Reshaping a minibinder against an anti-sigma factor antagonist

A histidine set among leucines marks this site on an anti-sigma factor antagonist from Hyphomicrobiales, offering both a ring to rest against and nitrogens for hydrogen bonding.

Target sequence: MPKVVKIPGDMDAASMADLKTMFENLGSSSQDVVLDLSEVDFMDSSGVGGIVFLYKRLRVNGFKLRLSGAQGQVLQLLTHLRLSDLIDGGTP

Starting 74-residue binder: PTLVEQAQQALEEFLELPEFTEEAVLAFYNTAERVARELKASPGFDPNDDDSISVFEFRDLARFLVREAAAANQ

Predicted starting complex, target first:
């Protein structure tokens, strides 16, 4: 059963400082993780980097990461990077 | 492949690796920086173009990952 985590706001350098501990804890999870990005209005490279770190940590532990609900600028950024396709494919 | 596609391929190869190592990050970084440099040198370069924006997004991600890889290896 996957753990669904809704991100409550932007994912930029300032926000990721606050979210880093949560992402480190999620990376140690013993289950698949879904990040719900539906309330994220803006993301930069720090946010993407956090997702990449989480993806690799979960994968090392044998678990998967999915991204759901991306829209607007976030969807455009993830699409430019092909990140949703490369991590766990799929439409938001 | 286009410059954007080269950067996309490099990120794909990085993500397929199971470990977060400085060597793997530098391979992506070197491609992302080269692609950005070649784009900026190309005739008709427009920094507001979708392809330019995408290339710079890859470069910014690669730069962030280099810093994180250095921290993670300590």
């Amino acid at each position: 059963m996957p753990k669904v985590v809704k991100i409550p706001g932007d994912m930029d350098a300032a926000s990721m400082a606050d979210l880093k501990t949560m992402f480190e804890n999620l990376g140690s999870s013993s289950q698949d993780v879904v990040l719900d990005l539906s309330e994220v209005d803006f993301m930069d490279s720090s946010g993407v980097g956090g997702i990449v770190f989480l993806y690799k940590r979960l994968r090392v532990n044998g678990f998967k990461l999915r991204l759901s609900g991306a829209q607007g600028q976030v969807l455009q950024l993830l699409t430019h990077l092909r990140l949703s396709d490369l991590i766990d494919g799929g439409t938001p | 492949p286009t410059l954007v596609e080269q950067a996309q391929q490099a990120l794909e190869e990085f993500l397929e690796l199971p470990e977060f190592t400085e060597e793997a990050v530098l391979a992506f970084y070197n491609t992302a920086e080269r692609v950005a440099r070649e784009l900026k040198a190309s005739p008709g370069f427009d920094p507001n173009d979708d392809d330019s924006i995408s290339v710079f997004e890859f470069r910014d991600l690669a730069r962030f990952l280099v810093r994180e890889a250095a921290a993670a290896n300590q």

All structures and shifts in binding described here are computed predictions, with no measurement behind them. Each round is compared with the reference, the best design so far, and its changes carry forward only if it becomes the new reference. Changed residues belong to the binder, and their contact partners to the target.

What happens with p.Pro18Trp, p.Asp50Thr and p.Glu57Tyr? Pro18 grazes the target, Asp50 has no steady partner, and Glu57 touches Leu77 and hydrogen-bonds to His80. Predicted affinity falls sharply. Trp18 meets Arg59 and Val60, while Tyr57 adds Leu81 but loses the hydrogen bond. The bulky rings may fit poorly despite their added contacts.

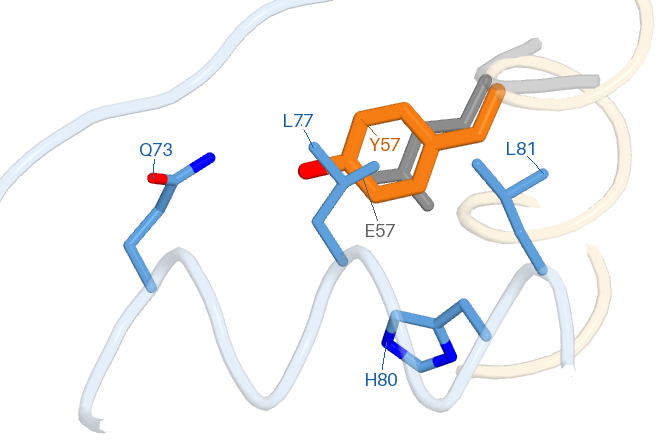
The change p.Glu57Tyr, old side chain gray and new orange, with target Leu77, His80 and Leu81 in blue. In every panel, a dashed line is a polar contact in that particular model; the text counts only contacts that most of the models share.

How do p.Glu57Leu and p.Asp60Ser fare? Glu57 bonds to His80, and Asp60 skims Ser45. Computed binding stays about level. Leu57 lies against Leu77, His80 and Leu81, and binder Ser54 gains hydrogen bonds to His80, perhaps offsetting the glutamate's lost bond.

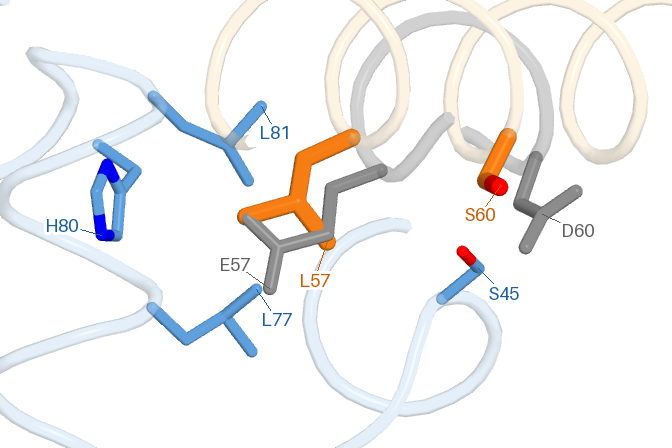
The changes p.Glu57Leu and p.Asp60Ser with target Ser45, Leu77, His80 and Leu81.

What follows from p.Glu12Asp, p.Leu17Val and p.Asp50Glu? Glu12 touches Leu86, Leu17 makes backbone hydrogen bonds to Lys56 and Arg59, and Asp50 is free. Predicted affinity hardly moves. Asp12 leaves Leu86 and Val17 keeps only the Lys56 bond, while Glu50 bonds to His80. Gains and losses may cancel.

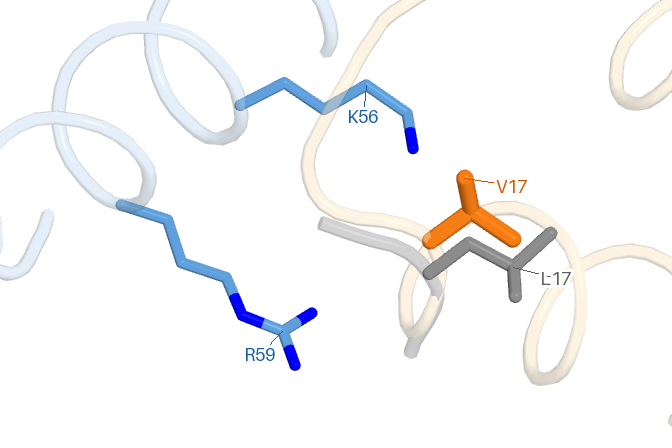
The change p.Leu17Val with target Lys56 and Arg59.

What about p.Leu15Phe with p.Asp60Gln? Leu15, in the first helix, nestles against Val52, Tyr55 and Leu86, and Asp60 brushes Ser45. The pair is predicted to impair binding severely. Phe15 also reaches Leu83, but binder Leu17 loses its Arg59 bond, so the ring may displace the adjoining loop.

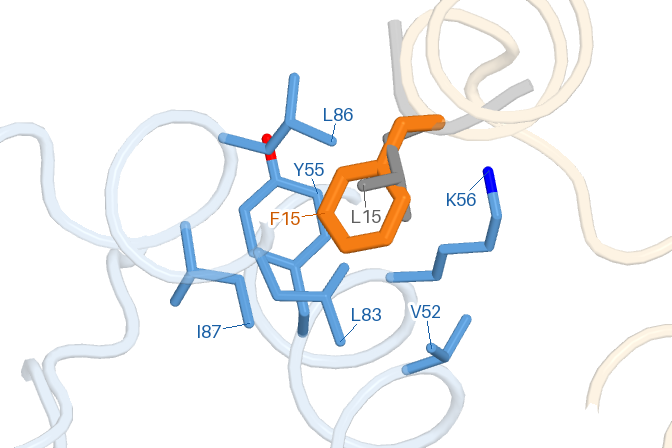
The change p.Leu15Phe with target Val52, Tyr55, Leu83 and Leu86.

What do p.Phe64His and p.Leu65Phe do in the third helix? Phe64 covers Ser46 and Gly49, which Leu65 only grazes. Predicted affinity rises, and this design becomes the reference. His64 sits against Ser45 and Ser46, and Phe65 covers Gly49 and Val52. A polar ring plausibly suits the serines, and glycine leaves room for phenylalanine, though neither change is tested alone.

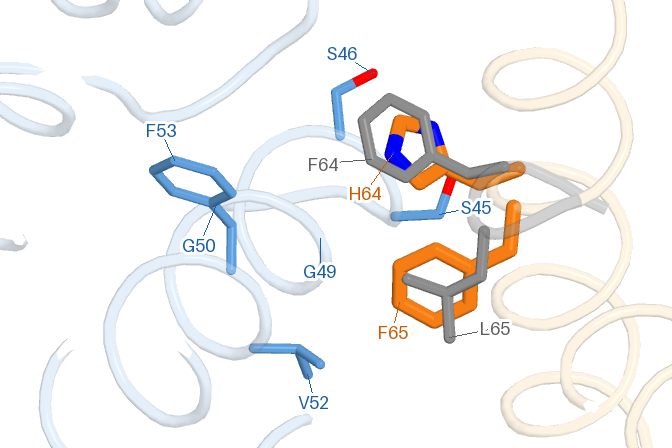
The changes p.Phe64His and p.Leu65Phe with target Ser45, Ser46, Gly49 and Val52.

Where do p.Phe14Trp and p.Leu15Phe lead? Phe14 lies along Lys56, and Leu15 against Val52, Tyr55 and Leu86. Computed binding goes down steeply. Trp14 adds Val52, and Phe15 adds Leu83 and Ile87. A second setback involving Phe15 suggests that leucine fits this patch better.

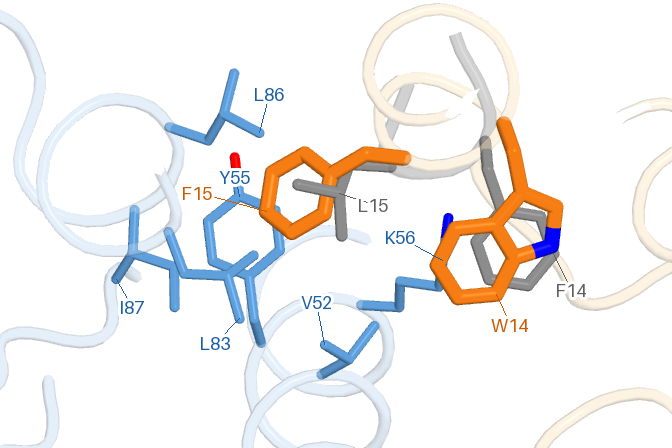
The changes p.Phe14Trp and p.Leu15Phe with target Val52, Tyr55, Lys56 and Leu86.

And p.Phe14Trp with p.Ser54Tyr? Phe14 contacts Lys56, while Ser54 hydrogen-bonds to the His80 backbone. The variant is predicted to bind far more weakly. Trp14 shifts its packing to Val52. Tyr54 touches His80 and Leu81 without the serine's bond, and binder Glu57 loses its His80 bond too, possibly through crowding.

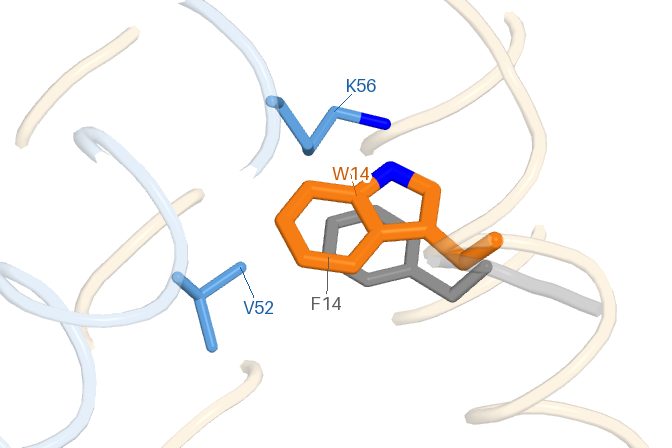
The change p.Phe14Trp with target Val52 and Lys56.

What comes of p.Ile53Asn and p.Ser54His? Both original residues rest on His80. Predicted affinity falls a long way. Asn53 has no steady contact, and His54 touches His80 without bonding to its backbone. Losing both a nonpolar contact and a hydrogen bond probably loosens this end.

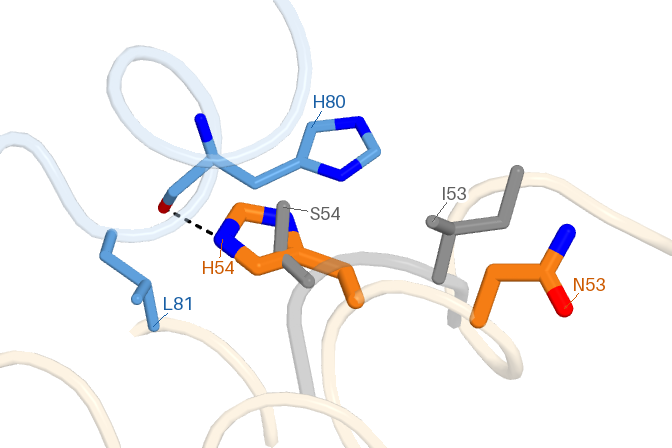
The changes p.Ile53Asn and p.Ser54His with target His80 and Leu81.

How does the binder take p.Gln8Met and p.Phe65Ile? Gln8 hydrogen-bonds to Arg82, and Phe65 covers Gly49 and Val52. Together the changes are predicted to diminish binding greatly. The variant cannot be placed reliably on the target, so contacts cannot explain the result.

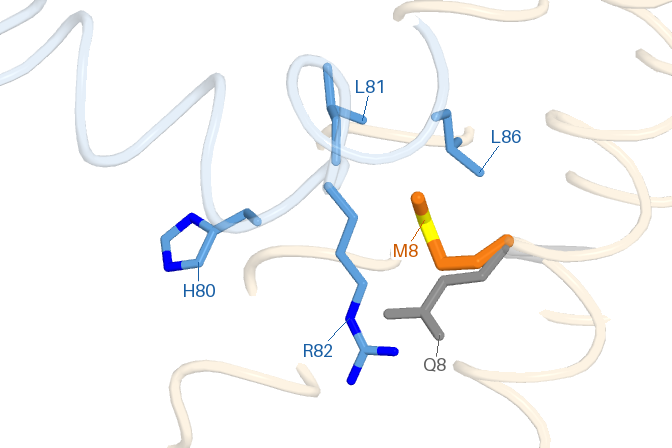
The change p.Gln8Met, overlaid on the reference's pose, with target Arg82 and Leu86.

What of p.Leu11Ile, p.His64Gln and p.Arg67Ser? Leu11 touches Leu86, His64 meets Ser45 and Ser46, and Arg67 skims Ser45. Computed binding goes down markedly. Ile11 moves to Arg82, Gln64 bonds to Ser46, and Ser67 has no steady partner. Binder Phe65 leaves Gly49, so disturbed packing may outweigh the new polar contacts.

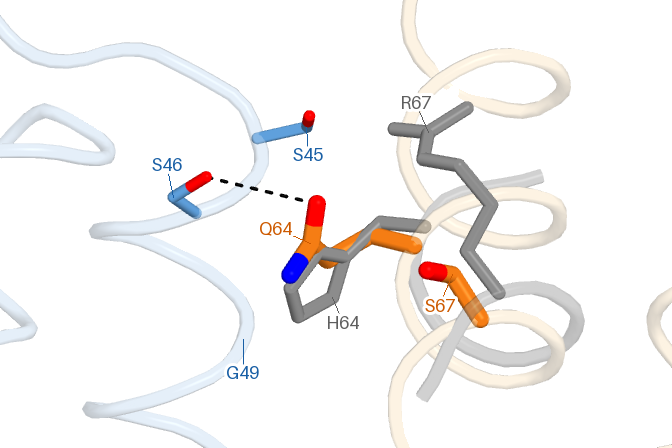
The changes p.His64Gln and p.Arg67Ser with target Ser45, Ser46 and Gly49.

How does a round with p.Ile53Lys, p.Glu57Tyr and p.His64Phe turn out? Ile53 and Glu57 contact His80, and His64 the two serines. Predicted affinity falls. Lys53 stays on His80, Tyr57 trades its hydrogen bond for contact with Leu81, and Phe64 adds Gly49. Tyrosine may again fit poorly, though its share is uncertain.

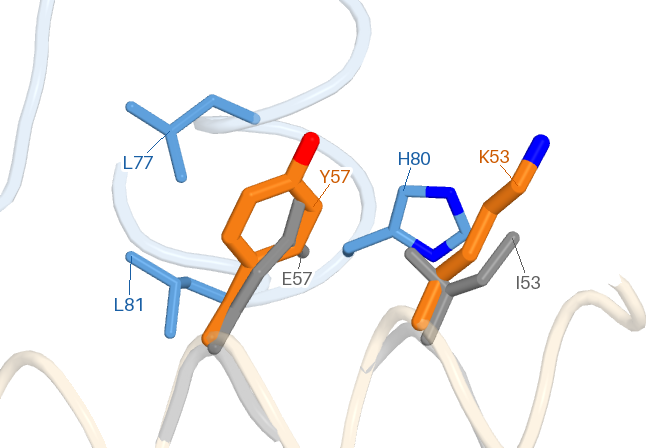
The changes p.Glu57Tyr and p.Ile53Lys with target Leu77, His80 and Leu81.

What is the effect of p.Leu17Glu and p.Glu57Thr? Leu17 makes a backbone bond to Lys56, and Glu57 contacts Leu77 and His80. Computed binding is essentially unchanged. Glu17 keeps the bond, which needs no particular side chain. Thr57 and binder Leu61 now touch Leu81, perhaps making up for the glutamate's contacts.

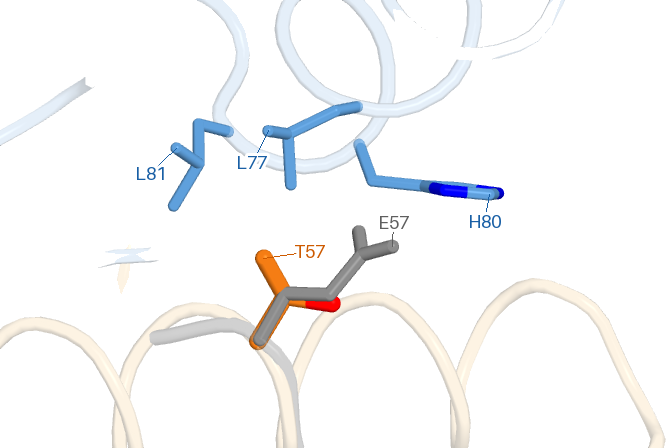
The change p.Glu57Thr with target Leu77, His80 and Leu81.

What if p.Leu11Phe accompanies p.Glu57Asp? Leu11 rests on Leu86, and Glu57 on Leu77 and His80. This design is predicted to bind much more weakly. Phe11 reaches Val52 and Leu83, while Asp57 touches only Leu81. The shorter acid may strand its charge beside a leucine, with no bond to His80.

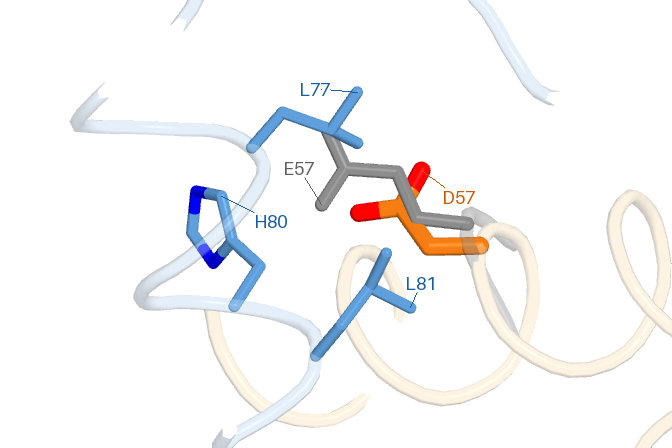
The change p.Glu57Asp with target Leu77, His80 and Leu81.

How do p.Glu57Phe, p.Phe58Leu and p.His64Phe combine? Glu57 bonds to His80, Phe58 leans on Leu81, and His64 faces the serines. Predicted affinity falls steeply. Phe57 leaves His80 and spreads toward Asp44, Ser45 and Val48, Leu58 keeps Leu81, and Phe64 swaps Ser45 for Gly49. As with tyrosine, a ring at binder position 57 may be too large.

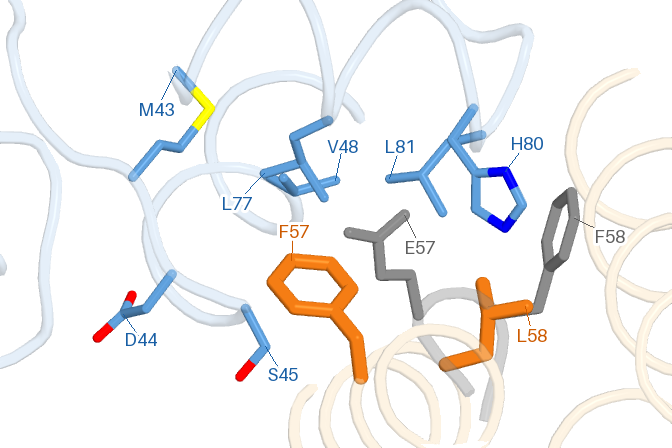
The changes p.Glu57Phe and p.Phe58Leu with target Asp44, Val48, Leu77 and Leu81.

What results from p.Leu11Ala, p.Ser54Ala and p.His64Tyr? The old residues touch Leu86, His80 and the serines, respectively. The set is predicted to impair binding heavily. Ala11 loses steady contact, Ala54 lacks the hydroxyl that bonds to His80, and Tyr64 adds Gly49. The alanines likely remove useful anchors.

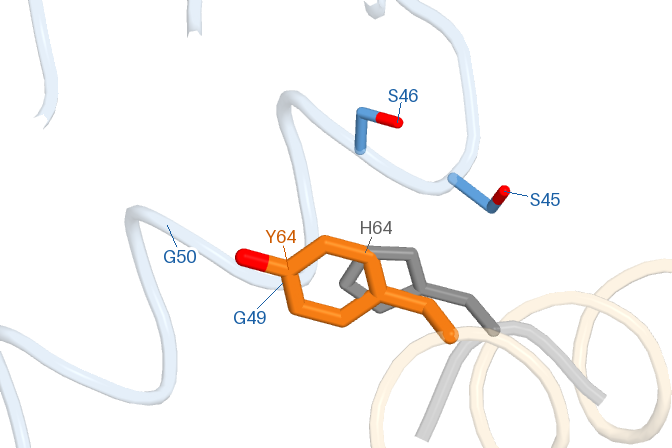
The change p.His64Tyr with target Ser45, Ser46 and Gly49.

What do p.Leu11Trp and p.Phe14Trp bring? Leu11 meets Leu86, and Phe14 meets Lys56. Computed binding goes far down. Trp11 touches Leu83 and bonds to the Leu81 backbone, and Trp14 adds Val52. Binder Glu57 loses His80 altogether, suggesting that the large rings shift the binder.

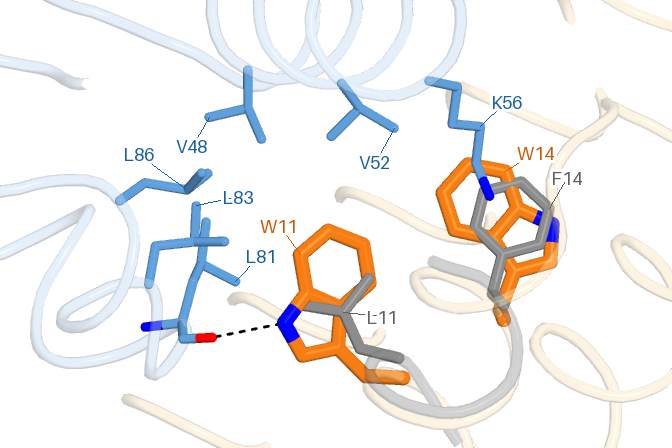
The changes p.Leu11Trp and p.Phe14Trp with target Val52, Lys56, Leu81 and Leu83.

How about p.Phe58Val, p.Leu61Asn and p.Phe65Leu? Phe58 covers Leu81, Leu61 covers Val48, and Phe65 spans Gly49 and Val52. Predicted affinity falls greatly. Val58 and Asn61 keep their partners, but Leu65 merely brushes Gly49. Smaller or more polar side chains probably cover this hydrophobic stretch less well.

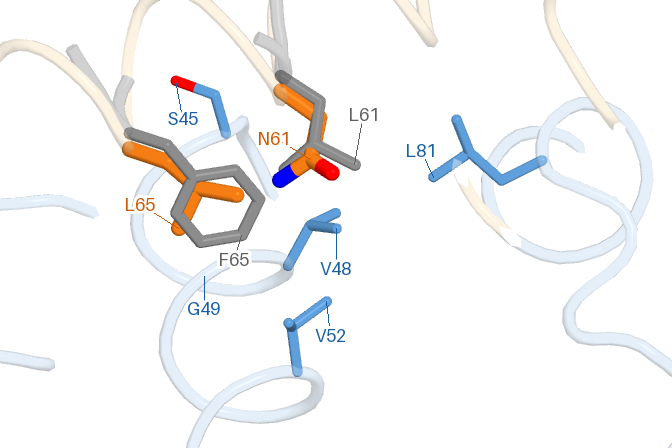
The changes p.Leu61Asn and p.Phe65Leu with target Val48, Gly49 and Val52.

Where does a round of p.Leu11Phe, p.Leu17Glu and p.Glu57Leu land? Leu11 touches Leu86, Leu17 bonds to Lys56, and Glu57 contacts Leu77 and His80. The trio is predicted to boost binding and gives the new reference. Phe11 reaches Val52 and Leu83, Glu17 keeps the backbone bond, and Leu57 meets Leu77, His80 and Leu81. Broader hydrophobic packing is the likely reason, though no change is isolated. The earlier loss with Phe11 now seems attributable to its companion, Asp57.

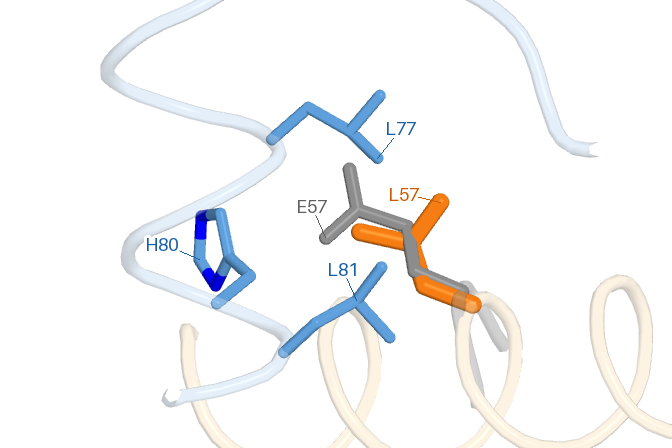
The change p.Glu57Leu with target Leu77, His80 and Leu81.

What happens with p.Gln8Asp and p.Ser54His? Gln8 hydrogen-bonds to Arg82, and Ser54 to both the backbone and ring of His80. Computed binding goes down sharply. Asp8 forms a salt bridge with Arg82, but His54 loses the ring bond and binder Phe11 leaves Val52. Histidine may be too bulky for the serine's place.

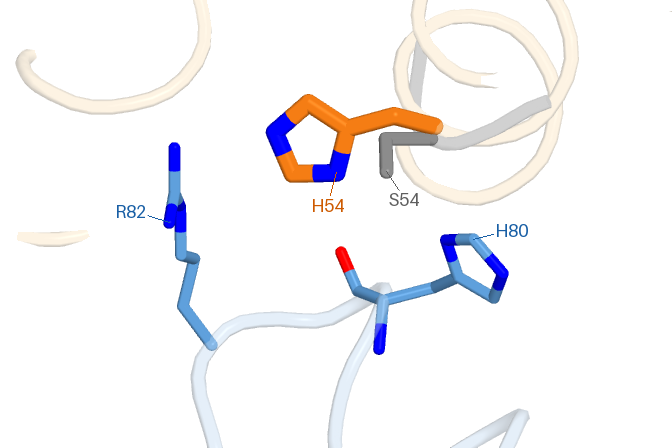
The change p.Ser54His with target His80 and Arg82.

The best design carries p.Leu11Phe, p.Leu17Glu, p.Glu57Leu, p.Phe64His and p.Leu65Phe. It is predicted to bind far more tightly than the start, through a confidently modelled interface.

Its sequence: PTLVEQAQQAFEEFLEEPEFTEEAVLAFYNTAERVARELKASPGFDPNDDDSISVFLFRDLARHFVREAAAANQ

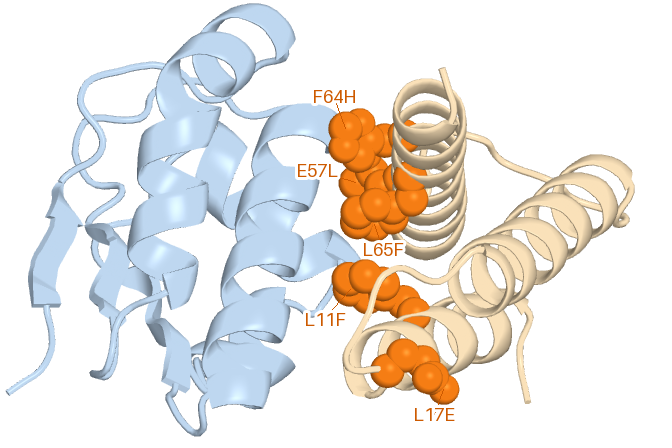
The whole final complex, target pale blue and binder pale orange, with side chains that differ from the start as orange spheres.

The predictions favor a hydrophobic binder face with well-matched side chains: Phe11 and Leu15 around target Val52, Leu83 and Leu86; Leu57, Phe58 and Leu61 around target Leu81; and Phe65 over target Gly49. At the edges they favor polar partners, with a small Ser54 bonding to target His80, Gln8 at target Arg82, and His64 beside the target's serines. Backbone bonds near the binder's loop hold target Lys56 and Arg59, and binder position 17 tolerates varied side chains.

Because changes always come in groups, the warnings are inferences. On the binder, the predictions disfavor tryptophan at 14, phenylalanine at 15, replacing Ser54, aromatic rings or aspartate at 57, and smaller side chains at 65. Extra contacts alone are no assurance of higher predicted affinity.